Designing a minibinder against FdhD

The target is the sulfur carrier protein FdhD from Pseudomonadota: MKQMTAPTETPSSPAALQPPPRLPRLTGARAPLTQAVEVVNERGERETLHIPAERPLTVYVDRREIVTLMTLGAHPEWLVLGYLRNQRLVDSADEIESITVDWDVNAAAVATRSGIARIEERTARKVVTTGCGQGSVFGGLMDEVERIDLGPAQLTQAQLYGLVNAIRLQESTYKSAGSVHGCALFQGDRMQVFVEDVGRHNAIDTIAGWMWMQPGGPVPGGDKVFYTTGRLTSEMVIKSAQMGVPIVVSRSGMTQMGHAVARQLNLCAIGRSVHRRFVCYSGEDRIVWQPELAGQGGPASAAA

The starting binder, our first reference: EFTVEEELDDLVSIVETMLEDDDDDIDDEDIKTIVKVLIEEFDEEQIEYFLRKIEKKSPKVAKKIVEVLIEFLKK

Structure prediction before any mutation:
């Protein structure tokens, strides 16, 4: 378990009469996130640089090889759980008994409690979509999109600026490498979790795993904002919606298919969020607009 | 609260992240967004510092940023 303390969620509901959610056992595997390399610059001079790690992680479910993920390796058990969630291979964390990561052999062993029906068939199919790495979403995509009903969550423009500042503070304090993607889940402008990986799809999957691993039960997406440094492709939009998150913010832009999907979902997609500039591609009714805050020097920092 | 250097380094980090998506190629609209921020928030010496940092990472992207910057300054 990471040493981050969750907000106090003391028993305040009938849930105190129910057994705690069964969470998978995780190894908590660790590995260095950067690697020192010797390079030669344009002047012919040798330098030592630190570059992000990139590790293969071959995932076995009940001894069957499923996928190899190329990852930074920051939260491998969350990444694996979130991958299974976002590929729709499991519907709940309690279907998984354990996730054992062993970096000596670059493997994750997933033990399920009852097996995954038709896993060979469900993991063999190819989906021709755009994206980097392991970001493909398998068949029935548009039918699945039609069934998603995102709730009425909103975000104020002040909160949008606040979450952007929280990301900047997080990165200025704790960026492990300059060439990785970051993702975070927010409630308003309060950061709940921040993760990094070499690919944007791994980062969102890691968040999806984190949401299922919380001791008080799965974190709901419906009152959250998902932040990514990566491009808003259709696959990123669909994953956010499948995690229940109605508002997505990116420092990058959006693809045509991402836009079409976001509009169909009525998902709020905010992109090109750099300092105080942004554009809203869809779902603008989910923003509580405060245009007087646009520009240099926004709201007083103490008032936030 | 961020220093000017921290603001510039933030923009460098944003460009770095964009490069990871596009194999050292950035969407023209992302370039325009960066240029607008540069013009609005920084002076010539600070923009030059930013450009030197980007050039070390990608001379191609630094060139694109300069081309767009020139177009904005001509207007």

All structures and changes in binding here come from computation, not measurement.

What do the binder edits F2V, I14S and D22Q do? F2 touches the target's R168 and L169, helical I14 rests on R251 and V274, and D22 pairs with R231.

Prediction: The variant ranks worse and cannot be placed reliably. Shrinking two hydrophobic side chains may remove useful surface.

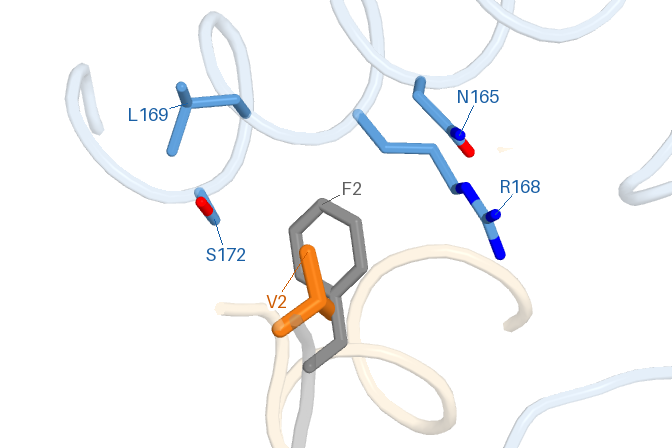
F2V near target N165, R168, L169 and S172, with the old side chain gray, the new orange and the target blue. In every panel, a dashed line is a polar contact in that particular model; the description keeps to bonds found in a majority of the models.

What if D22Q comes with E7D and V35A instead? In the first helix, E7 forms a salt bridge with target R168; V35 has no steady partner.

Prediction: This ranks better and becomes the reference. D7 keeps the bridge and touches target H275, while Q22 hydrogen-bonds to R231 and S252. Either may help, but neither is tested alone.

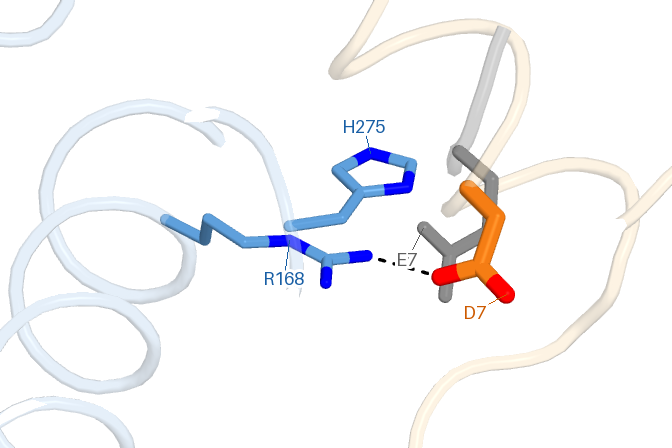
E7D beside target R168 and H275.

How about E1K and Q22R? Terminal E1 makes no lasting contact, and Q22 bonds to target R231 and S252.

Prediction: The variant scores below the reference. R22 loses both partners, and the binder's D21 loses its bond to the R231 backbone. Repulsion between arginines is a plausible cause.

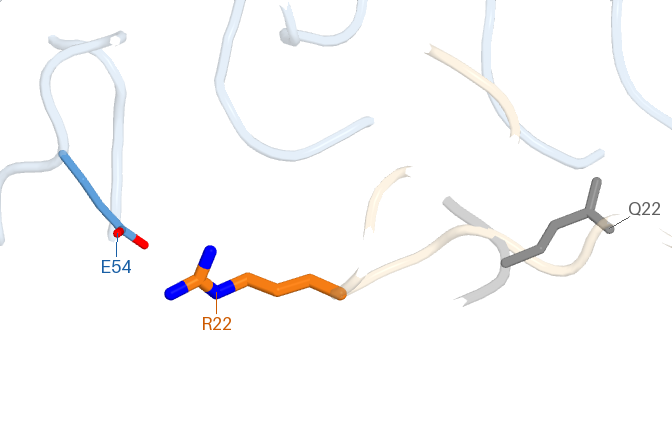
Q22R near target E54, with the old binder overlaid on the new pose.

Consider F2L with E16D: what follows? F2, in the opening loop, touches target N165 and R168, while E16 grazes S179.

Prediction: This is a poorer predicted binder. L2 meets R168 and L169, D16 bonds to the S179 backbone, and binder D7 leaves target H275. These contacts do not clearly explain the decline.

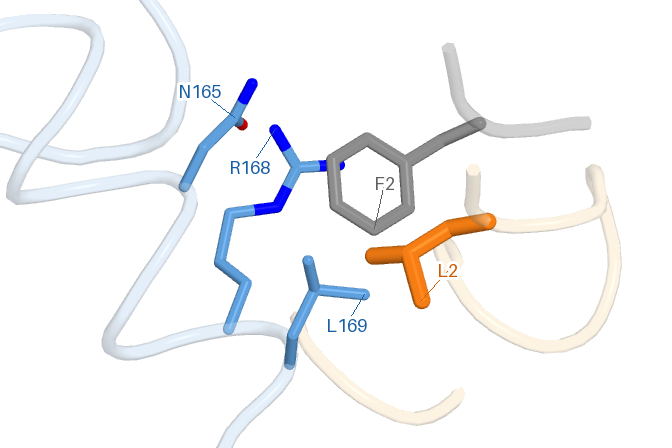
F2L beside target N165, R168 and L169.

Suppose F2L is joined by E16Q and K36M? F2 and E16 start as before; K36, in the second helix, lies against the target's like-charged R277.

Prediction: The variant ranks worse. M36 keeps the contact without the charge, L2 touches R168 and L169, and Q16 skims G178. Binder Q22 and D30 both lose hydrogen bonds to target S252, which may outweigh any relief.

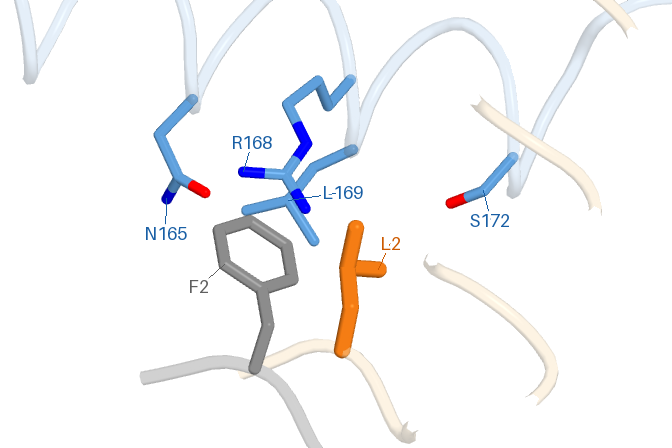
F2L among target N165, R168, L169 and S172.

What happens with I14V, E16R and E41D? I14 spans target R251 and V274, E16 grazes S179, and E41 hydrogen-bonds to H275.

Prediction: It scores below the reference. R16 meets G178 and S179, but V14 loses V274, and D41 trades H275 for R277 and P299. Letting go of V274 and H275 may be the cost.

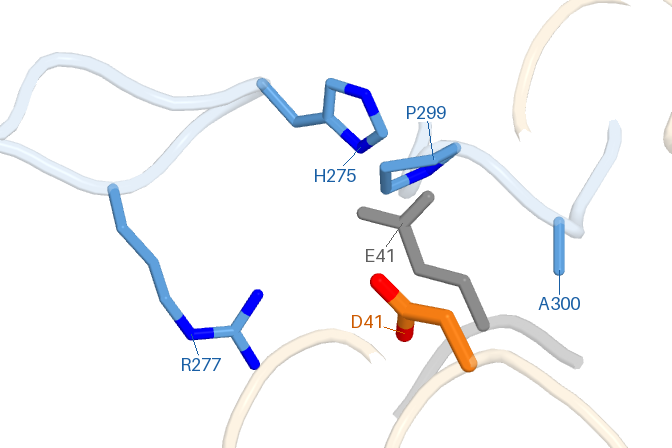
E41D near target H275, R277, P299 and A300.

And D10Y, T17N and D25G? D10 pairs with target R168 and bonds to H275, but sits near negative E171. T17 touches T229 and bonds to R251; loop residue D25 has no steady partner.

Prediction: The two rank about level, so the reference stays. The pose shifts, and Y10 lies against R168, E171 and H275, bonding to E171 and R251. N17 and G25 only brush the target, and binder I14 loses V274, so gains and losses may cancel.

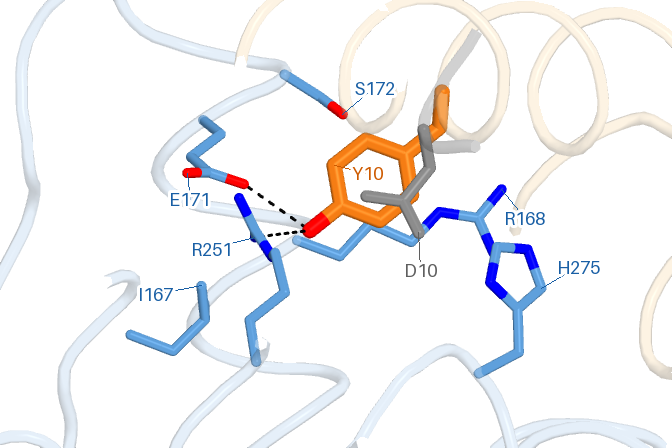
D10Y among target R168, E171, R251 and H275.

Where do F2S, E16L and D27H lead? F2 touches target N165 and R168, E16 grazes S179, and D27, between the helices, pairs with R272.

Prediction: The variant ranks far worse, with no dependable placement. Losing both a hydrophobic contact and a charge pair could explain this.

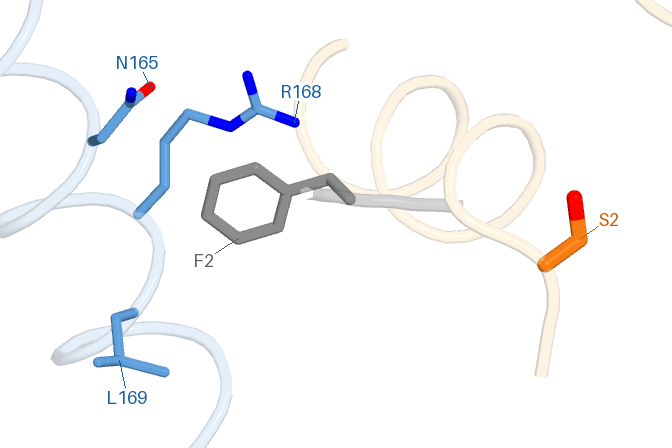
F2S overlaid on the earlier pose, near target N165, R168 and L169.

What about I14L, E16K and D21F? I14 and E16 sit as before. D21 touches target H181 and G230, pairs with R200 and bonds to the R231 backbone.

Prediction: This is a much poorer predicted binder, and its position is uncertain. Phenylalanine cannot make aspartate's polar bonds, so D21F is a suspect, though not an isolated one.

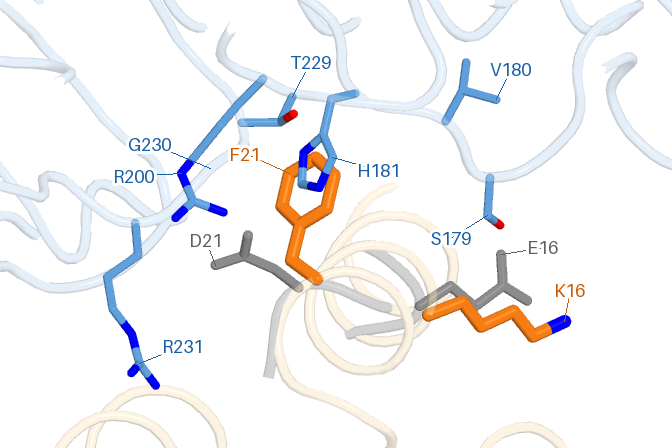
D21F and E16K overlaid on the earlier pose, near target S179, H181, R200 and R231.

How do D30K, I34M and E40Q fare in the second helix? D30 bonds to target S252 and pairs with R272, I34 skims V274, and E40 pairs with R277.

Prediction: They score far below the reference, without a trustworthy pose. Removing two acids and adding a lysine probably suits this arginine-rich surface poorly.

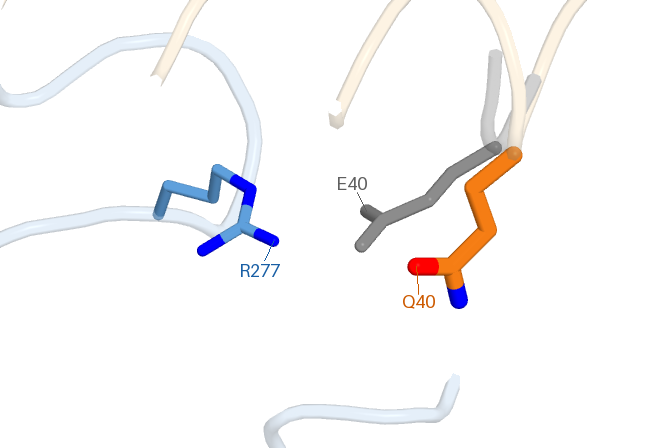
E40Q overlaid on the earlier pose, beside target R277.

What of two tyrosines, D21Y and D30Y? These aspartates pair with target R200 and R272, respectively.

Prediction: The variant ranks far worse, and no binding position emerges clearly. Bulky, neutral rings seem ill suited to at least one of these charged sites.

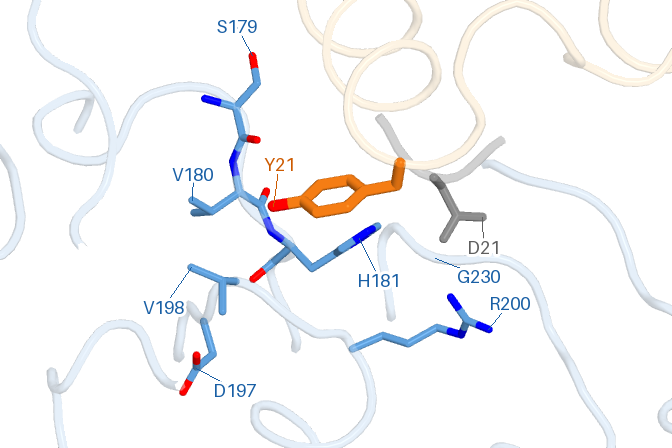
D21Y overlaid on the earlier pose, near target S179, H181 and R200.

What if F2L and D10Y come together with K36L? F2 touches target N165 and R168, D10 pairs with R168 near E171, and K36 faces R277.

Prediction: This scores above the reference and replaces it. L2 meets R168, L169 and S172, Y10 covers R168 and E171, and L36 rests on R277. Removing two like-charge pairings while keeping contact may help. Yet F2L and D10Y brought no overall gain in other company, so no single edit earns the credit.

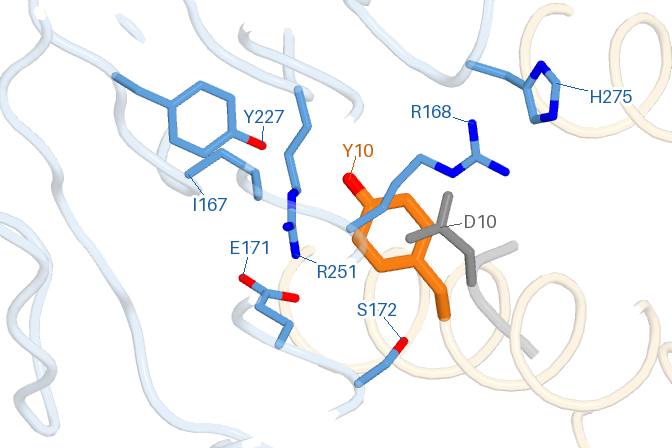
D10Y among target R168, E171, S172 and H275.

What would D27E and E40W do? D27 forms a salt bridge with target R272, and E40 with R277.

Prediction: The result is a far poorer predicted binder that cannot be placed with confidence. E27 keeps its charge while W40 does not, which points tentatively to position 40.

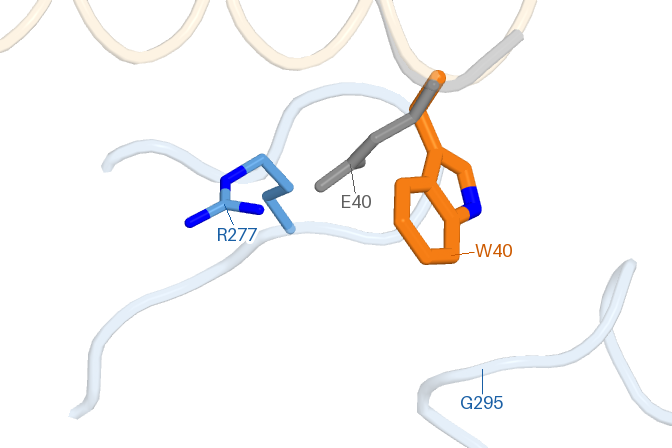
E40W overlaid on the earlier pose, near target R277 and G295.

How about I14Q and E41T? I14 rests on target R251 and V274, and E41 on H275.

Prediction: The variant ranks far worse. Q14 keeps only R251, and T41 has no lasting contact. As with I14V and E41D, these positions lose V274 and H275, suggesting that this patch matters.

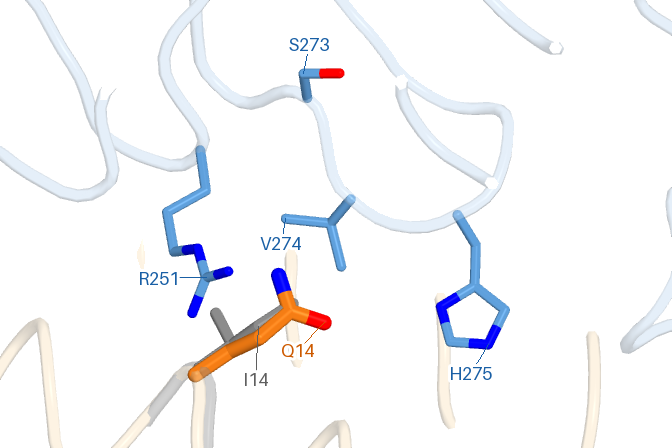
I14Q near target R251, V274 and H275.

And S13R with D30E? S13 lightly brushes target E171, K175 and R251, while D30 pairs with R272.

Prediction: The ranking hardly moves, and the reference stays. R13 bonds to S176; E30 gives up R272 for bonds to S252 and the G253 backbone. The longer acid apparently finds compensating partners.

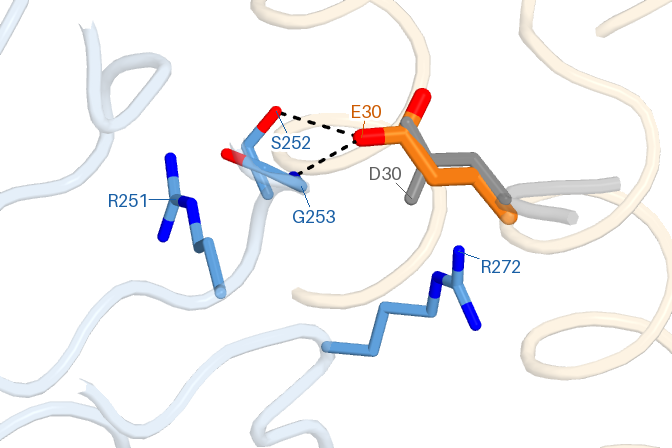
D30E near target R251, S252, G253 and R272.

What comes of I39L and I65F, in the second and fourth helices? Neither isoleucine steadily touches the target.

Prediction: The variant is a better predicted binder and becomes the reference. Both positions still lack steady target contacts, but binder L11 now touches target H275, and binder S13 bonds to E171. Altered packing within the binder may be responsible.

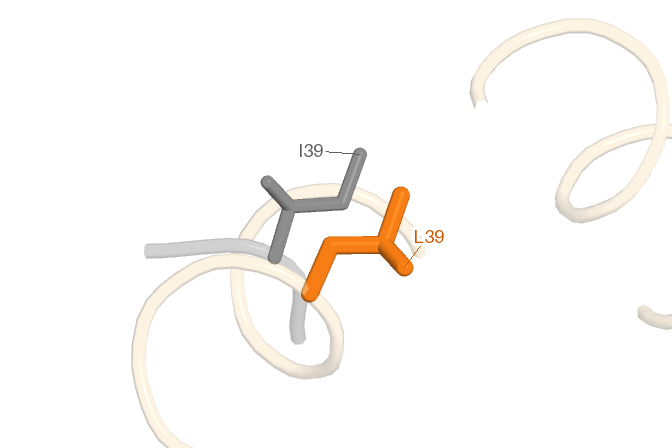
I39L, with no target residue close enough to draw.

What follows from E16P, E20R and E40D? E16 touches target G178, and E20 skims S179, H181 and V198. E40 pairs with R277 and has a backbone hydrogen bond with Q296.

Prediction: It ranks worse. R20 engages S179 and H181, P16 loses contact, and D40 keeps only R277. Binder S13, I14 and T17 also lose contacts, perhaps because proline disturbs their helix.

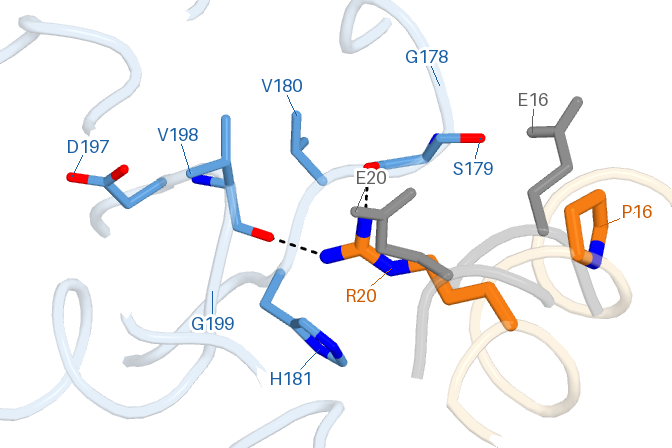
E20R and E16P near target G178, S179, H181 and V198.

The best design carries F2L, E7D, D10Y, D22Q, V35A, K36L, I39L and I65F, and ranks far better than the start, with a confidently predicted interface: ELTVEEDLDYLVSIVETMLEDQDDDIDDEDIKTIALVLLEEFDEEQIEYFLRKIEKKSPKVAKKFVEVLIEFLKK

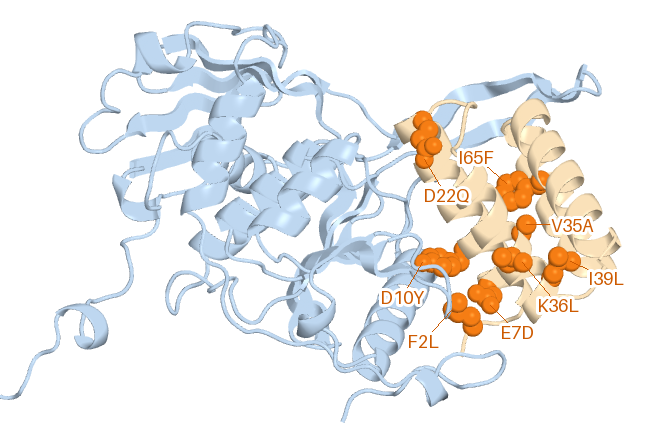
The final complex, with the target pale blue, the binder pale orange and the changed side chains as orange spheres.

So what does FdhD want? The predictions favor acids facing its arginines: binder D7 at R168, D21 at R200, D27 and D30 at R272, and E40 at R277. Where like charges met, they favor neutral side chains, Y10 by target E171 and L36 by R277. They also favor hydrophobic L2 against target R168 and L169, I14 and V37 against V274, polar Q22 at R231, and E41 reaching H275.

Since edits came in groups, the cautions are tentative. The predictions argue against small residues at binder position 2, replacing I14, proline in the first helix, positive charge at 22 or 30, and aromatic rings at 21, 30 or 40.